# Substitutions in a minibinder against a Streptomyces winged helix protein

The target was a winged helix DNA-binding protein from Streptomyces.

Target sequence: MPGGPTSPQLAVLALLAVEQPLDQQTIGERGGFDKSTCGYLIDRMDRAGLIHAAVDPANRRRKLVHLTPEGRSTLDETLPVTRQVEDTMTASLTQSERTELNRLLAKMLTLQGAGSAP

Starting binder sequence: MAKETKKKIVELMREIAELYAKIAGPEAYEEFKKEFDKIYNDESLSDEEKARKMKDYGVKALKERGAKELAPNFGFIMALGEFLLKEADKND

Predicted complex (target, then binder):
């Protein structure tokens, strides 16, 4: 995966790490994605091996999504170095708003490492 | 330790939610802030419940109130917050 996961992909990985499996509709609802965007995102991540998406044998109208070991590793490797949201996701924000958002995001992500310093 | 870290995560999630409320506009700000404050100050809710409720409300509200383009990036950041809350629990 050149350049690592995009912000939308990282969102899907995080959602699944909290609770899996999730159906595709639920991922869209929780992540704020419209249906076409979510479908494209899930298909792309499945082909990249970050998730596994399969039709539910008990309900063929559902597509169930699981986090793969590769996807979990990607999440764990990416979060410690994540400092900002991609510009394409924040295009409607002013520069000042984007700066404040990324400041808050960085503060939140550094709390994960608070107890890990040797 | 984990309890204090989780509380700080929820506080930052609330700050982020308020930022999005301001970006969405003055009418949305009043309504969103009222609901975010209600959730945050509800002592019957765990930190996990506060985080989930703020995320679900904010995503839905942004979609419905004409700030639809903001919903995915809000959802993304709040999903990371929920993940961090879950990871904080693993230590205790």
């Amino acid at each position: 995966m050149p350049g690592g996961p995009t912000s939308p992909q990282l969102a899907v990985l995080a959602l699944l790490a909290v609770e899996q499996p999730l159906d595709q509709q639920t991922i869209g609802e929780r992540g704020g994605f419209d249906k076409s965007t979510c479908g494209y995102l899930i298909d792309r991540m499945d082909r990249a091996g970050l998730i596994h998406a399969a039709v539910d044998p008990a309900n063929r109208r559902r597509k169930l999504v699981h986090l793969t070991p590769e996807g979990r590793s990607t999440l764990d490797e990416t979060l410690p170095v994540t400092r900002q949201v991609e510009d394409t996701m924040t295009a409607s924000l002013t520069q000042s708003e984007r700066t404040e958002l990324n400041r808050l995001l960085a503060k939140m992500l550094t709390l994960q490492g608070a107890g890990s310093a040797p | 330790m984990a309890k204090e870290t989780k509380k700080k995560i929820v506080e930052l999630m609330r700050e982020i939610a308020e930022l999005y409320a301001k970006i969405a506009g003055p009418e949305a700000y009043e309504e969103f802030k009222k609901e975010f404050d209600k959730i945050y100050n509800d002592e019957s809710l765990s930190d996990e419940e506060k985080a989930r409720k703020m995320k679900d409300y904010g995503v839905k509200a942004l979609k419905e109130r004409g700030a639809k383009e903001l919903a995915p990036n809000f959802g993304f950041i709040m999903a990371l917050g929920e993940f961090l809350l879950k990871e904080a629990d693993k230590n205790d």

All structures were computed rather than measured, so every effect on binding is a prediction.

## 1. K55L and E87N

The first variant, K55L with E87N, counted as a heavy loss for predicted binding. In the starting design, which remained the template for further substitutions, K55 on helix 3 grazed target R30, and E87 on helix 4 formed a salt bridge with target R72. The variant could not be placed reliably. Losing the charge pair may have contributed, but neither substitution was isolated.

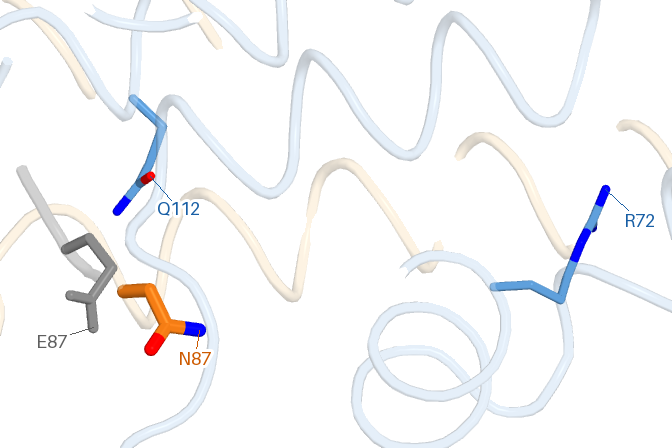
E87N near target R72 and Q112, with the old side chain in gray, the new one in orange and target residues in blue. Here and below, any dashes link polar atoms that lie close in one sampled model; the description keeps to bonds found in a majority of the models.

## 2. K8E

With K8E, the binder was predicted to hold the target more firmly. Lysine and glutamate at this helix 1 position both rested against target L111, so the contacts did not explain the gain. This variant became the template.

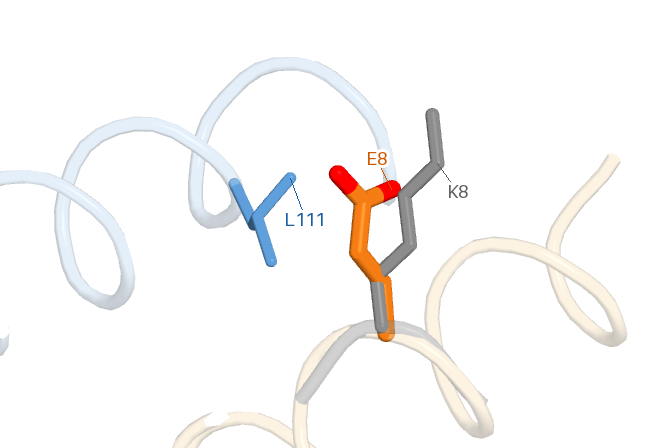
K8E beside target L111.

## 3. E87R and N91Y

Once the binder acquired E87R and N91Y, the complex was expected to be far less stable. E87 had paired with target R72, while N91, near the binder's C-terminus, had touched target G115 and S116. No dependable arrangement emerged. Arginine facing R72 could have turned attraction into repulsion, although the bulky tyrosine may also have interfered.

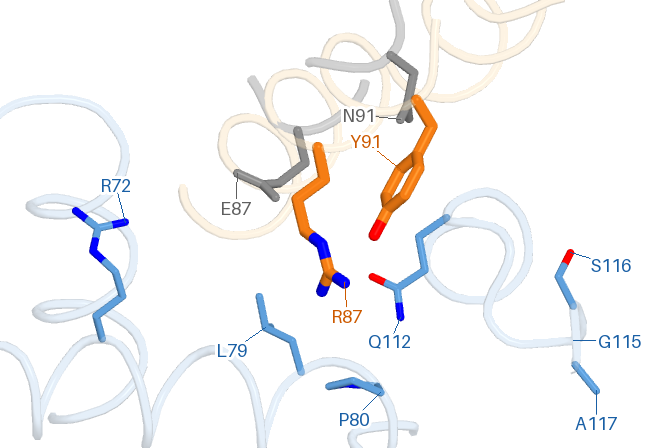
E87R and N91Y with target R72, Q112, G115 and S116.

## 4. E82R, F83Q and N91E

Modeling E82R, F83Q and N91E, all on helix 4, suggested much poorer binding. F83 had nestled among target A17, R72, L75 and L79, a largely hydrophobic site ill suited to polar glutamine. Neither Q83 nor R82 kept a stable contact, and E91 only brushed target S116. The binder shifted, and its R52 lost a salt bridge to target E19. Removing the aromatic ring was a plausible, unproven cause.

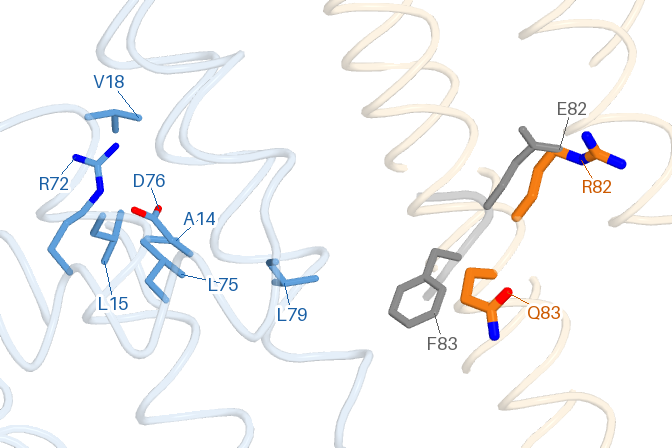
F83Q and E82R with target L15, V18, R72, L75 and L79.

## 5. M13F and L80S

The next variant combined M13F with L80S and appeared, in the model, to impair binding severely. M13 on helix 1 had scarcely reached target M108, whereas L80 on helix 4 lay against target L10 and L79. The binder's position became uncertain. Small, polar serine probably covered those leucines poorly, though crowding by phenylalanine could not be excluded.

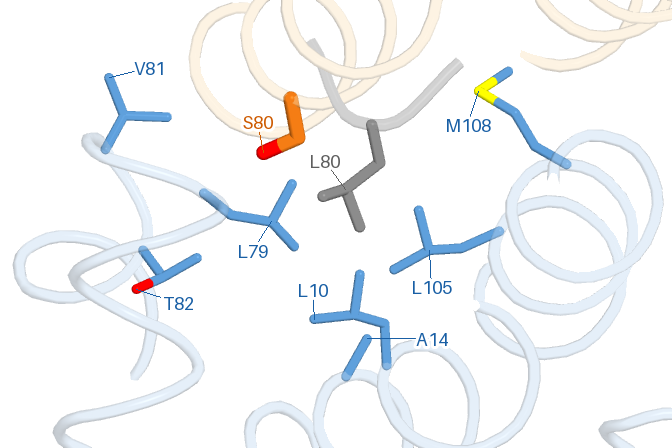
L80S near target L10 and L79.

## 6. E8V and A71H

For the variant carrying E8V and A71H, predicted binding strength shrank sharply. E8 had contacted target L111, and A71 on helix 4 had skimmed target G31 and G32. No reliable complex was obtained. Histidine may have been too large beside this loop, and valine favors helices less than glutamate does.

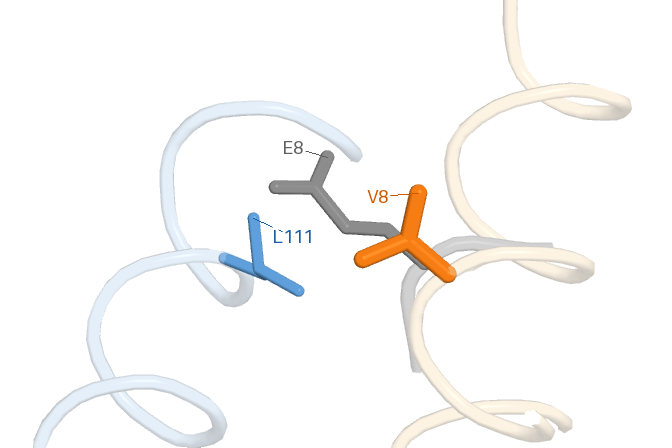
E8V beside target L111, with the variant laid onto the template's pose.

## 7. L12E

L12E alone amounted to a major setback for predicted binding. Leucine on helix 1 had leaned on target K107 and M108, and with glutamate the binder found no convincing placement. In this background, the lost hydrophobic contact apparently outweighed any attraction to the lysine.

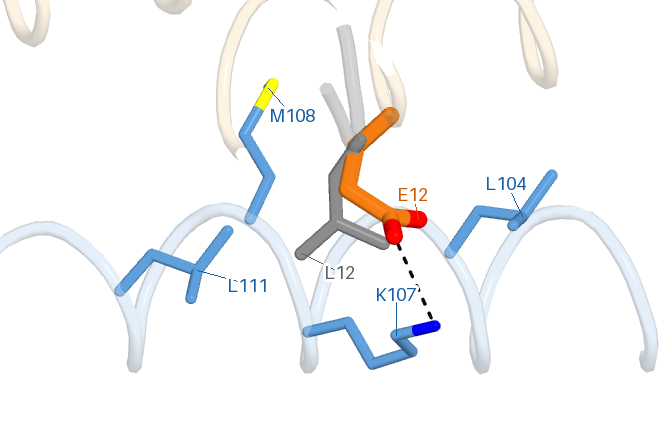
L12E with target L104, K107, M108 and L111.

## 8. L12E, K55M and D56E

With L12E, K55M and D56E together, the modeled binder gripped the target more firmly. E12 retained leucine's contacts and added a salt bridge to target K107. On helix 3, K55 had held a positive charge near target R30; neutral M55 instead lay against R30 and target L15. E56, one methylene longer than aspartate, turned a marginal contact with R30 into a salt bridge.

Binder I9 and I16 lost contact with target M108. Nevertheless, the helix 3 pair seemed to make E12 workable, and all three substitutions entered the template.

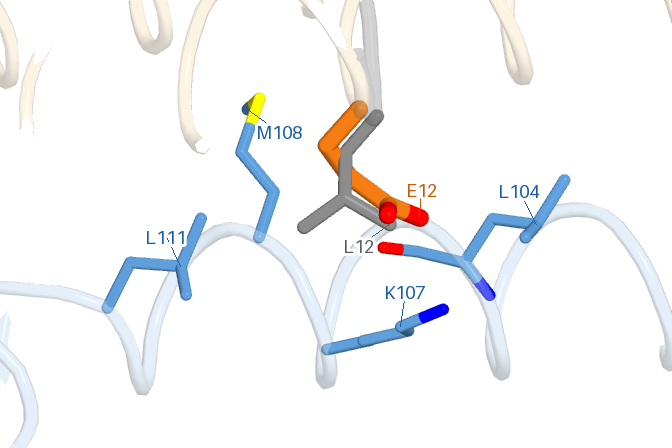
L12E with target L104, K107, M108 and L111.

## 9. E12L

Given the reversion E12L, the complex was predicted to be much less stable. Leucine still touched target K107 and M108, and binder I9 regained M108, but the salt bridge disappeared. That bridge probably contributed here. Since leucine had been preferred before helix 3 changed, the value of position 12 evidently depended on the rest of the interface.

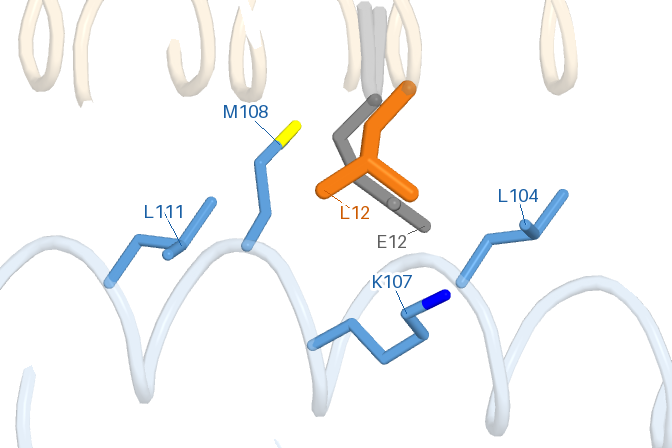
E12L with target L104, K107, M108 and L111.

## 10. I23L

Evaluating I23L pointed to markedly poorer predicted binding. Isoleucine on helix 1 had reached both target L93 and E97, while leucine reached only E97. Because the two residues are isomers, shape and the resulting contact with L93 seemed to matter more than hydrophobicity alone.

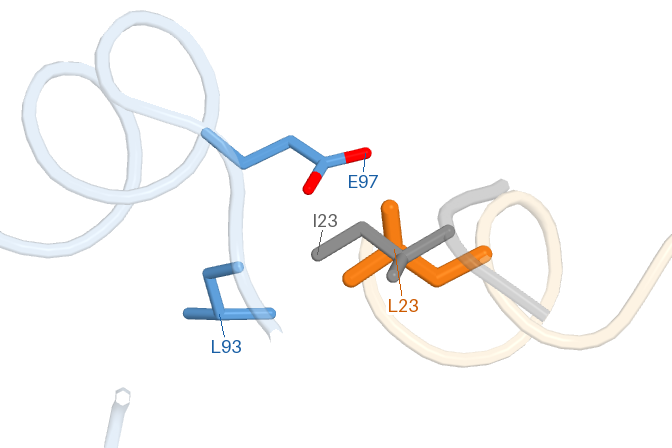
I23L beside target L93 and E97.

## 11. R52E, A71T and E82W

Modeled next were R52E, A71T and E82W, which appeared to impair binding greatly. R52 on helix 3 had formed a salt bridge with target E19, despite lying near target R30. Binder A71 had touched target G32, and E82 had touched target V18. The variant had no well-defined placement. Glutamate facing E19 may have been repelled, but the two enlarged side chains could also have been responsible.

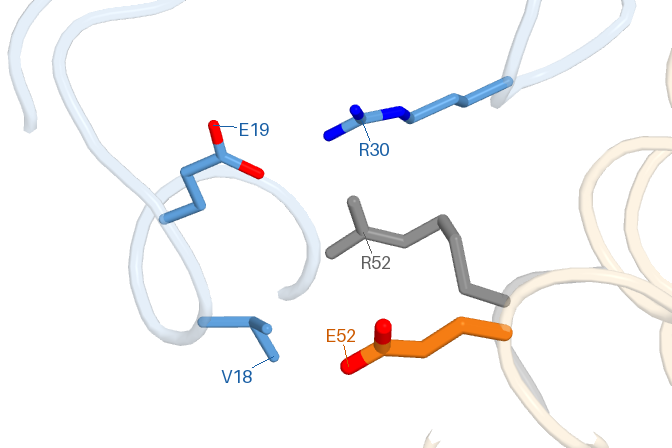
R52E near target V18, E19 and R30, with the variant laid onto the template's pose.

## 12. I23Y and K86Y

For the variant with I23Y and K86Y, computed binding strength fell steeply. I23 had contacted target L93 and E97, and K86 on helix 4 had lain along target A17 and V18. The complex could not be modeled with confidence, leaving it unclear which tyrosine was poorly accommodated.

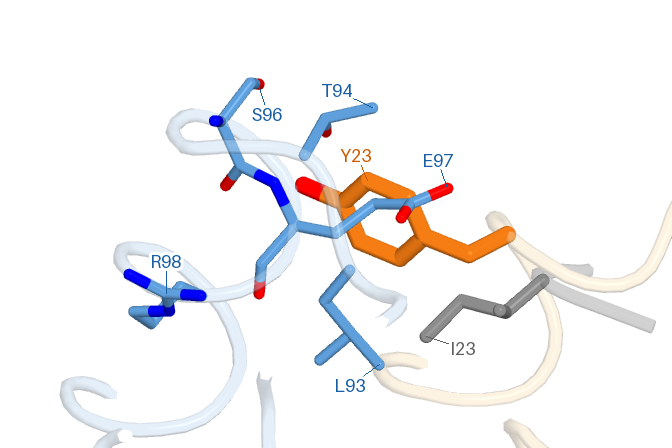
I23Y near target L93 and E97, with the variant laid onto the template's pose.

## 13. I23F and P72Q

I23F with P72Q came out as a gain for predicted binding. Phenylalanine kept the contacts with target L93 and E97 and extended to target L101, so an aromatic ring could fit here. Glutamine retained proline's contacts with target G32 and F33, while restoring a backbone NH that may have steadied helix 4. Nearby, binder E69 gained contact with target M89 and a hydrogen bond to the backbone of target T90. Neither substitution could be credited separately, and both joined the template.

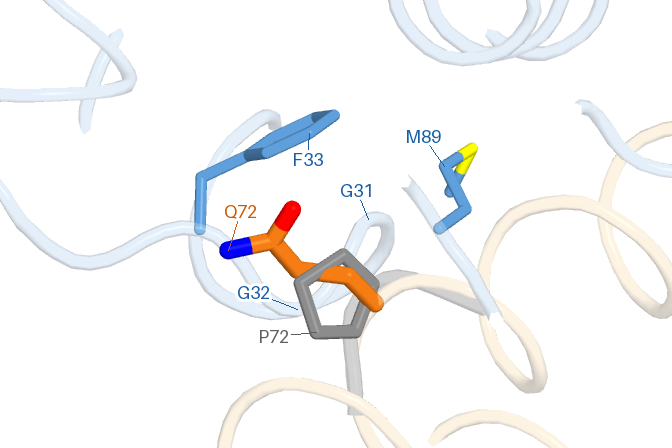
P72Q with target G31, G32, F33 and M89.

## 14. E82F, L84V and E87Y

With E82F, L84V and E87Y on helix 4, the binder was expected to hold the target far less firmly. F82 settled against target V18, but the shorter V84 lost target M108 while keeping L109 and Q112. Y87 replaced the salt bridge to target R72 with a hydrogen bond. Salt bridges from binder E15 and R52 also vanished, and these losses together probably outweighed the new aromatic contacts.

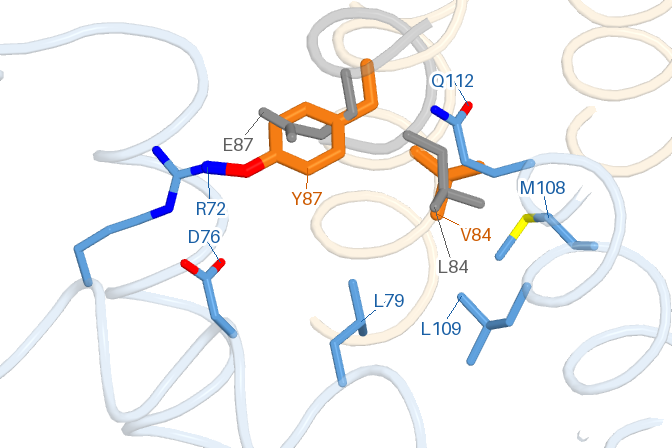
L84V and E87Y with target R72, M108, L109 and Q112.

## 15. E12Y, I16V and F76L

After the binder acquired E12Y, I16V and F76L, the modeled complex was about as stable as before. Y12 kept contact with target K107, M108 and L111, but neither it nor binder E15 formed a salt bridge to K107. V16 lost target M108, and L76 on helix 4 lost target S7 and V85 while retaining L10 and A11. The contacts did not explain this tolerance, though tyrosine's broad ring may have compensated. The template was unchanged.

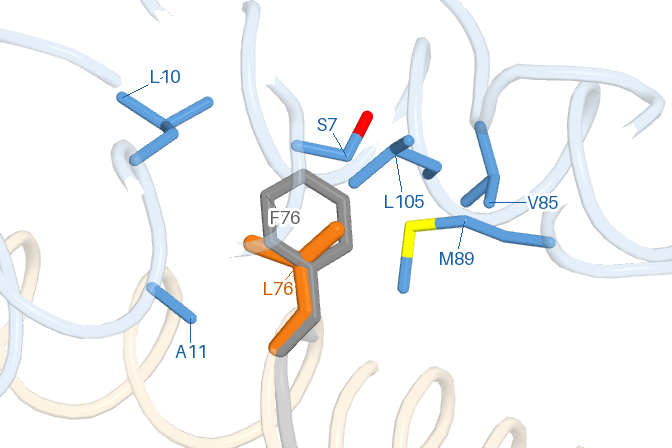
F76L with target S7, L10, A11 and V85.

## 16. K63Y and A71L

Modeling K63Y with A71L suggested far poorer binding. K63 on helix 3 had donated hydrogen bonds to the backbone of target G28 and F33, and A71 had only grazed target G31 and G32. No trustworthy placement remained. Tyrosine probably could not reproduce those bonds, and leucine may have crowded the same loop.

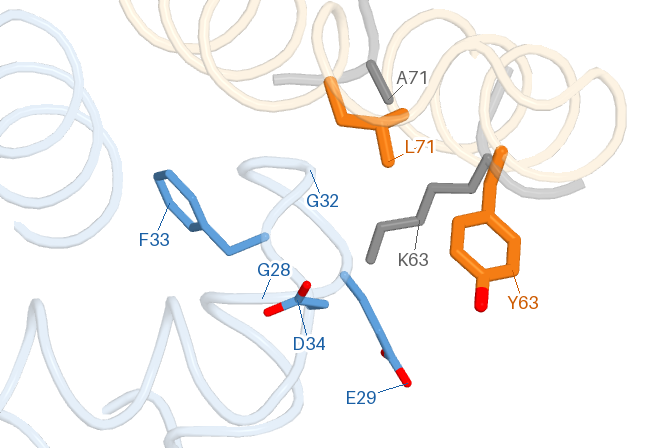
K63Y and A71L near target G28, G32 and F33, with the variant laid onto the template's pose.

## The final design and the target's preferences

Variant 13 was the best design, carrying K8E, L12E, I23F, K55M, D56E and P72Q. Its interface was modeled confidently, and its predicted binding far exceeded that of the starting design.

Final binder sequence: MAKETKKEIVEEMREIAELYAKFAGPEAYEEFKKEFDKIYNDESLSDEEKARKMMEYGVKALKERGAKELAQNFGFIMALGEFLLKEADKND

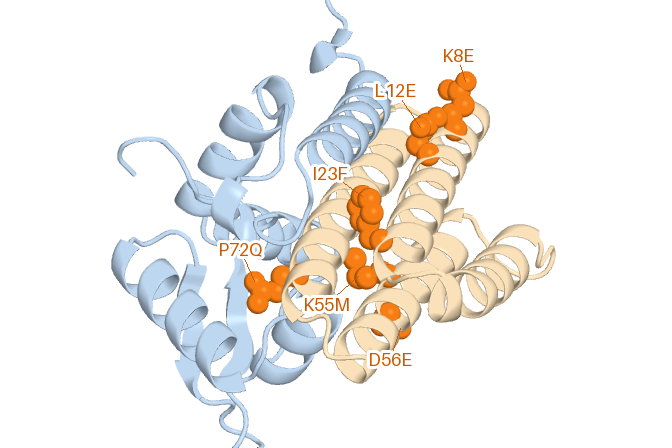
The final complex, with the target in pale blue, the binder in pale orange and side chains differing from the start as orange spheres.

The predictions favored a hydrophobic interface bordered by complementary charges. On binder helix 4, L80, F83 and L84 covered target L10, L75, L79 and M108, while position 76 tolerated leucine in one combination. On helix 1, position 23 was best served by a nonpolar side chain reaching target L93, with phenylalanine also reaching L101.

Among polar contacts, the models favored binder R52 opposite target E19, E87 opposite target R72, and K63 and E69 beside exposed target backbone. Binder M55 and E56 suited target R30, and in their presence glutamate outperformed leucine at position 12, opposite target K107. Glutamate also surpassed lysine at position 8.

The predictions argued against leucine at binder position 23 and, more tentatively because those substitutions came in groups, against polar or smaller residues at 80, 83 and 84, enlarging A71, and replacing the charges at 52, 63 and 87.